Scientist: The target is a UspA domain-containing protein from Gammaproteobacteria: MFSSVLIAVDSWEYTTDLLDLAKRVCADAKMVDLIYVDSRLPEKPEFFHYTDDFAQLVLTADTSQQQIIQDALCYLSMTAGIQAKGVLMGGDAAASIVKYAKEINCDVIIMGHRNLPAISRFFDPSIALKVLKKAHCPVLLDSTAKLDS

The starting minibinder is: GFSAETIENDDGSTTFIVYDPDDPDDALEIEVSEDFRSVKIKAGKEFDLRRKHVNPDEGFFFISAKHRRAKRPLYALVRPEGDSKEMRLEIRQ

All structures and binding outcomes here are computed predictions, not measurements.

In the binder's strand 7, P73 rests against target V58 and A76 grazes target M78. How do P73S and A76R together change binding?

Colleague: They sharply erode predicted binding, leaving no reliable bound arrangement. The bulky arginine may be hard to accommodate, but neither substitution is isolated.

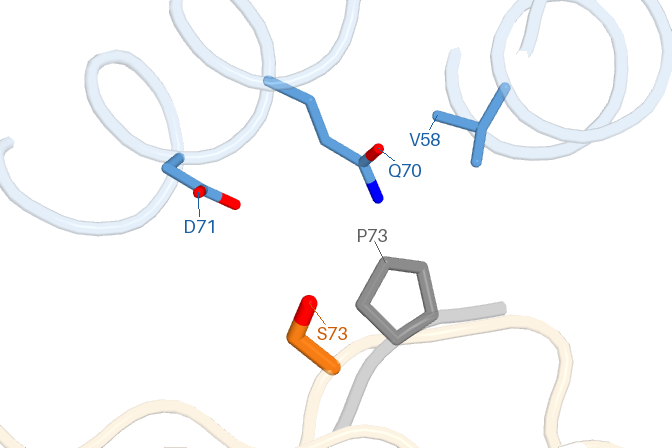
P73S is overlaid on the earlier pose, with the old side chain gray, the new one orange, and target V58, Q70 and D71 blue. The close-ups each come from a single predicted structure, whose polar contacts are dashed; only those that persist from model to model count as bonds in the text.

Scientist: Binder V54, in strand 5, and Q93, at the tail, make no lasting target contact. Would dropping the V54A/Q93N mutant mean missing a better binder?

Colleague: Yes, it is predicted to bind better and becomes the incumbent. Neither new residue steadily touches the target, and binder F62 leaves target W12, so contacts don't explain the gain.

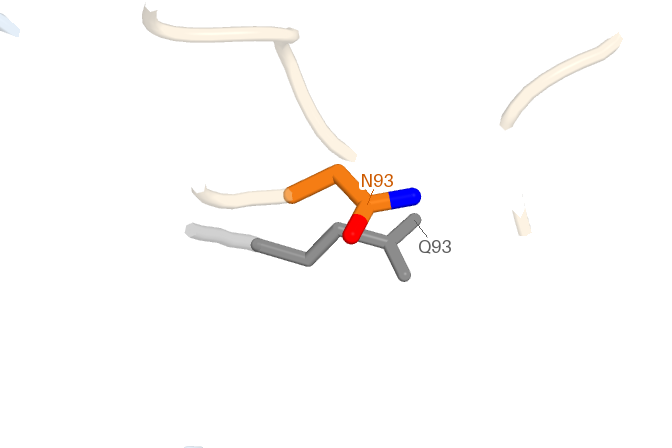
Q93N is shown with no target residue near enough to draw.

Scientist: Binder K71, in strand 7, has no stable target partner. How does K71E affect recognition?

Colleague: Predicted recognition looks essentially the same, so the incumbent stays. Glutamate finds no partner either, which probably makes the charge reversal tolerable.

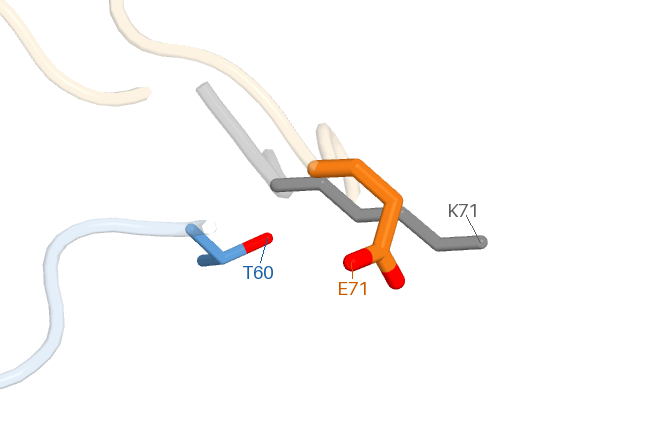
K71E appears with target T60.

Scientist: In strand 8, binder E90 and R92 lie against target M78, and R92 hydrogen-bonds to target Y50 and S77. Would E90Q with R92G be worth keeping?

Colleague: No, predicted binding declines steeply, and no convincing complex forms. Glycine may loosen the strand as well as removing a side chain, though E90Q could contribute.

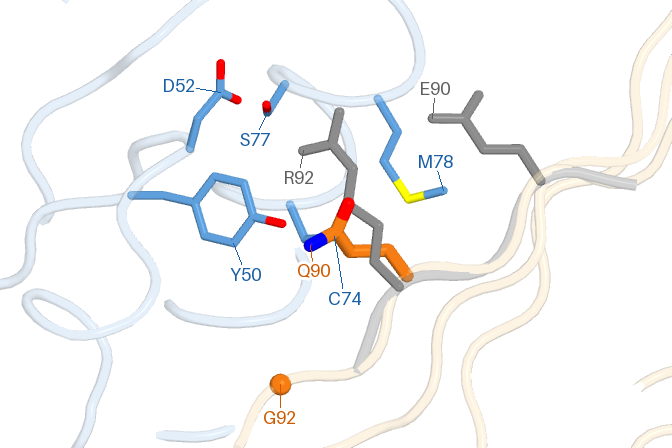
E90Q and R92G are overlaid on the earlier pose beside target Y50, S77 and M78.

Scientist: Binder Y75, in strand 7, hydrogen-bonds to target D71 and nestles against target C74 and M78. What is the net effect of Y75K?

Colleague: A large predicted loss, with no dependable placement on the target. Lysine might pair with the aspartate, but probably cannot replace a ring covering that nonpolar patch.

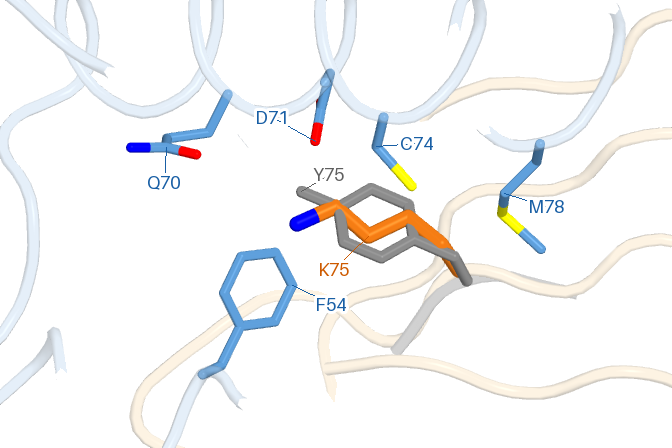
Y75K is shown among target D71, C74 and M78.

Scientist: How does binding change with R92N alone, replacing the binder arginine that reaches target Y50, S77 and M78?

Colleague: Predicted binding stays about as is, and the incumbent remains. Asparagine only brushes target F54 and M78, suggesting that the arginine's hydrogen bonds are dispensable.

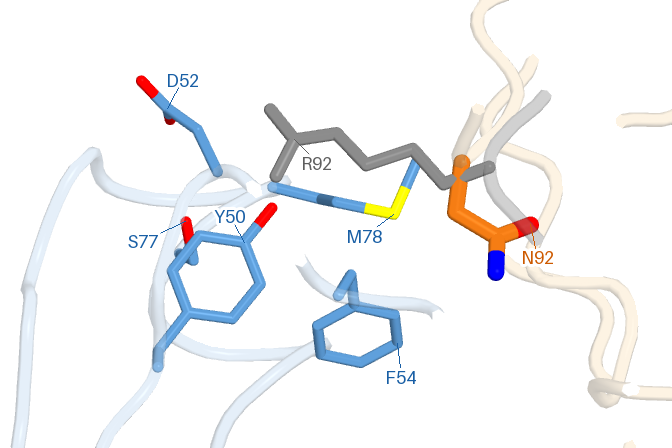
R92N appears with target Y50, F54, S77 and M78.

Scientist: Binder R51, in strand 5, forms a salt bridge with target D71, while F60, in strand 6, leans on target Y75 and T79. Would I miss a better binder by skipping R51Q with F60W?

Colleague: No, skip it, as predicted binding declines. Glutamine hydrogen-bonds to target D71, and tryptophan keeps phenylalanine's partners. Either the lost charge or the added bulk could be responsible.

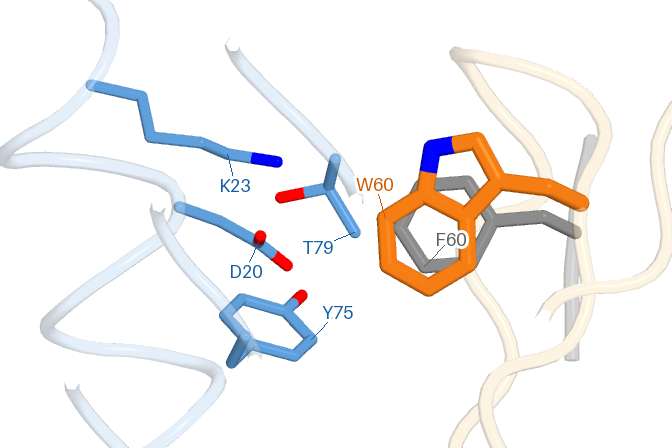
F60W is shown beside target Y75 and T79.

Scientist: Binder H53, in strand 5, hydrogen-bonds to target T16, D20 and Y75, and binder L77, in strand 7, touches target M78. What do H53L and L77T do to recognition?

Colleague: Predicted recognition suffers badly, with no credible docking. Leucine cannot make histidine's hydrogen bonds, and threonine offers methionine less nonpolar surface, so both may cost something.

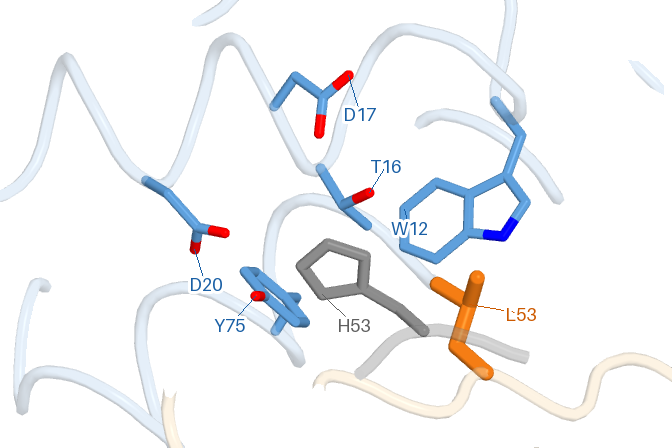
H53L appears with target T16, D20 and Y75.

Scientist: Back at binder K71, which lacks a steady contact, would K71H be worth adopting?

Colleague: Not especially. Predicted binding barely changes, so lysine stays. Histidine skims target L59 and binder F62 regains target W12, but position 71 seems peripheral.

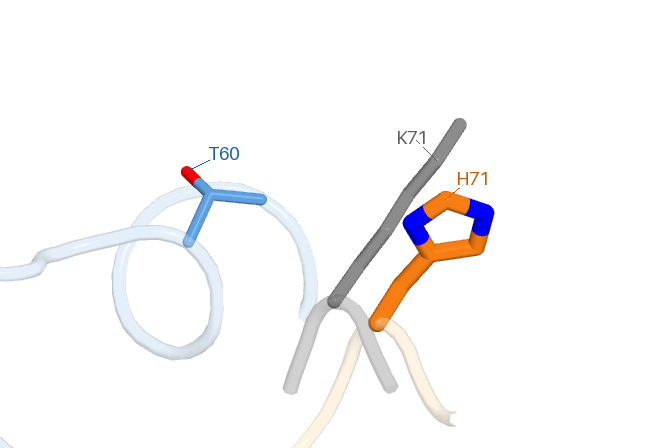
K71H is shown with target T60.

Scientist: In the incumbent, P73 sits against target Q70. What is the net effect of P73N?

Colleague: A net gain in predicted binding, making this mutant the incumbent. Asparagine hydrogen-bonds to target Q67, which proline's side chain cannot do. Binder K66 now meets target L59, and the binder's N93 backbone bonds to target Y50, while R92 trades its bond there for packing. The amide probably suits this polar stretch of helix.

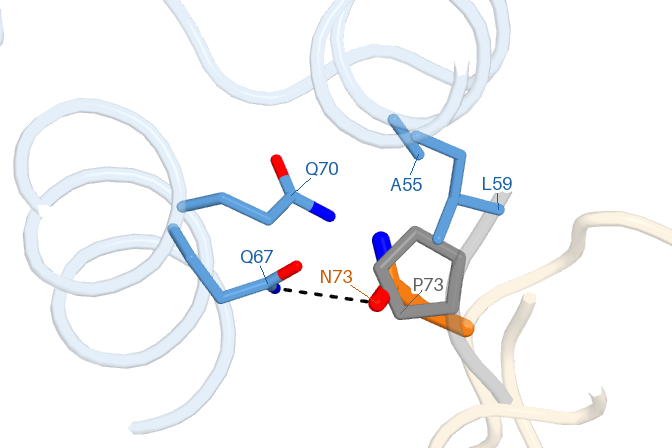
P73N appears among target L59, Q67 and Q70.

Scientist: Binder H53 bonds to target T16, D20 and Y75, and its strand neighbour N55 also bonds to that aspartate. How does H53F with N55S change binding?

Colleague: It greatly erodes predicted binding. Phenylalanine touches only target T16, serine has no lasting partner, and binder K66 and R92 lose contacts. Dismantling the hydrogen bonds around target D20 is the likely cause.

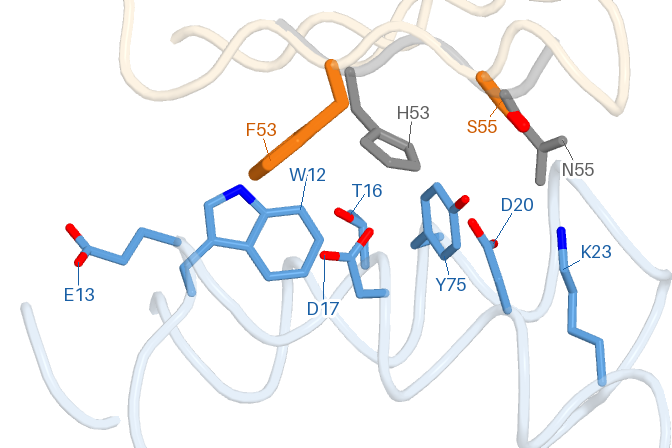
H53F and N55S are shown with target T16, D20 and Y75.

Scientist: Binder K52, in strand 5, grazes target D148. Binder loop residue E58 forms a salt bridge with target K23 but sits near the like-charged D20. Would discarding K52Q with E58S forfeit a better binder?

Colleague: No, predicted binding falls sharply. Neither new residue holds a contact, and binder N55 loses target D20. The salt bridge may outweigh the nearby repulsion, although K52Q clouds that reading.

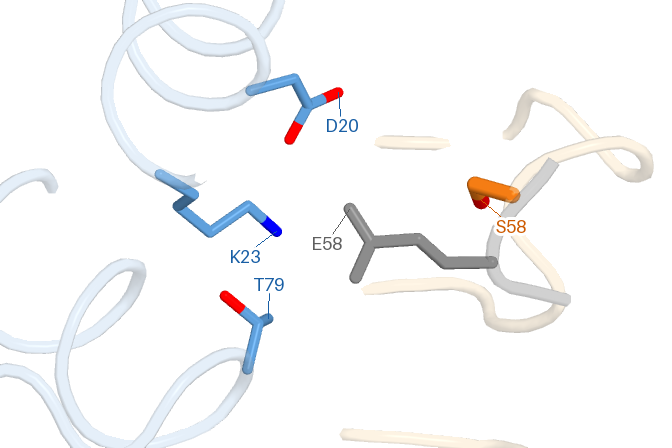
E58S appears beside target D20, K23 and T79.

Scientist: Binder R51 now lies along target E13 and hydrogen-bonds to its backbone. How does R51Y affect recognition?

Colleague: Predicted recognition suffers severely. Tyrosine settles against target D71 instead, and binder K66, E90 and N93 lose contacts. A flexible, positive side chain probably fits these acidic surroundings better.

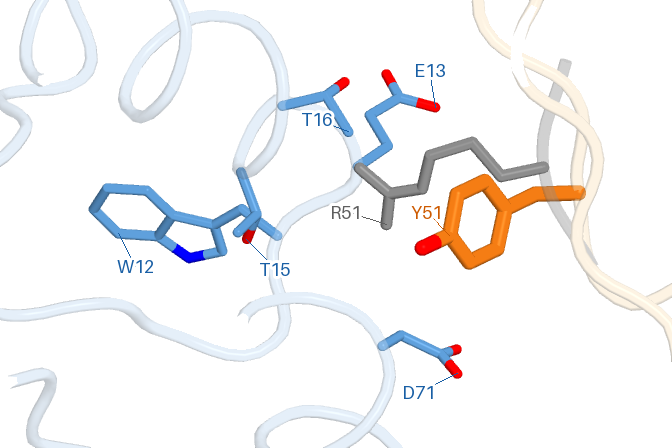
R51Y is shown with target W12, E13 and D71.

Scientist: Binder A54 has no steady partner, while K66, in strand 6, rests on target L59. Would A54T with K66R be worth keeping?

Colleague: No, predicted binding declines. Threonine finds no partner, and arginine merely brushes target A61, D62 and Q67. Binder N73 switches from target Q67 to Q70, and N93 loses target Y50. Either substitution might shift the fit.

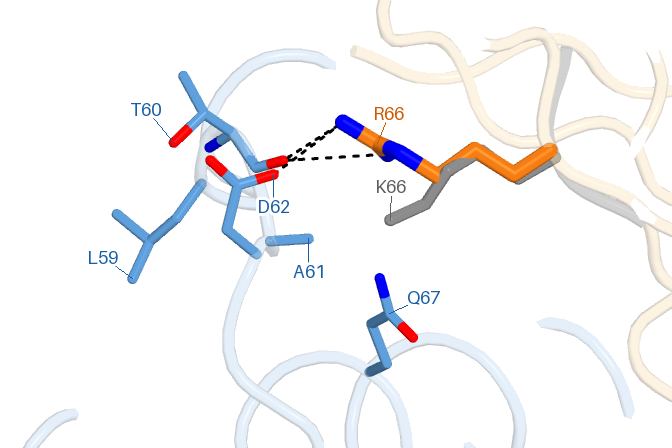
K66R appears with target L59, A61, D62 and Q67.

Scientist: Binder N55 bonds to target D20, and binder F60 covers target Y75 and T79. What is the net effect of N55S with F60L?

Colleague: A net loss in predicted binding. Serine keeps the bond, but leucine reaches only target T79, and binder K66 and R92 lose contacts. Losing the aromatic pairing may matter, though it isn't tested separately.

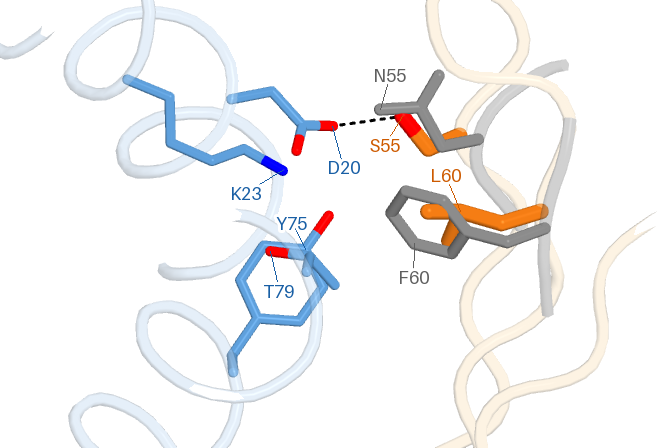
F60L and N55S are shown beside target D20, Y75 and T79.

Scientist: How does binding change with A54V, restoring valine where the binder's alanine makes no steady contact?

Colleague: It erodes predicted binding. Valine has no partner either, yet binder K66 loses target L59 and binder N93 loses target Y50. This isolates a benefit of alanine, perhaps through how the binder's sheet settles.

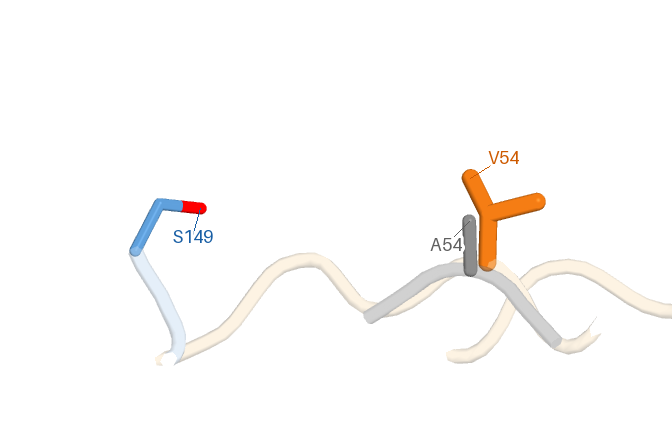
A54V appears with target S149.

Scientist: Which design comes out best overall?

Colleague: The one carrying V54A, P73N and Q93N, predicted to bind far better than the start: GFSAETIENDDGSTTFIVYDPDDPDDALEIEVSEDFRSVKIKAGKEFDLRRKHANPDEGFFFISAKHRRAKRNLYALVRPEGDSKEMRLEIRN

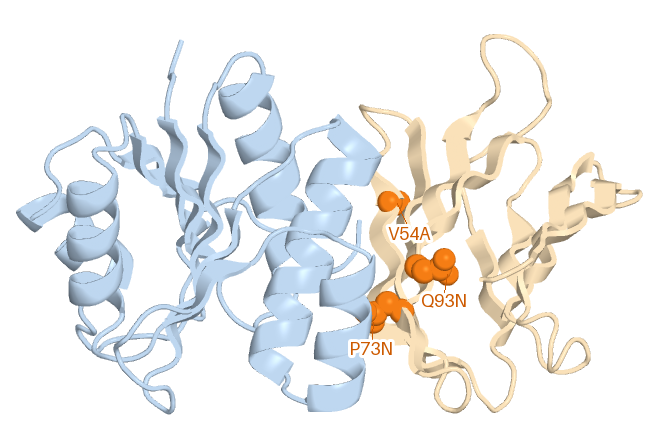
The final complex shows the target in pale blue and the binder in pale orange, with V54A, P73N and Q93N as orange spheres.

Scientist: What does this target want from a binder?

Colleague: The predictions favor a sheet that lays nonpolar side chains across the target's helices, edged by polar partners. Binder Y75 supplies a ring against target C74 and M78, plus hydrogen bonds to target Q70 and D71. Binder L77 also meets that methionine, while F60 and F62 cover target Y75.

Around these, they favor arginine at binder 51 near target E13, asparagine at 73 for target Q67, and a small alanine at 54. Binder R50 pairs with target D71 but is never varied. Hydrogen bonding from binder H53 and N55 to target D20, and an acid at 58 for target K23, also look valuable, though that evidence comes from paired substitutions.

The predictions argue against lysine at binder 75, tyrosine at 51, valine at 54 and, less certainly, resizing F60. Binder 71 tolerates different charges, and 92 accepts asparagine, but neither offers a predicted gain from those changes.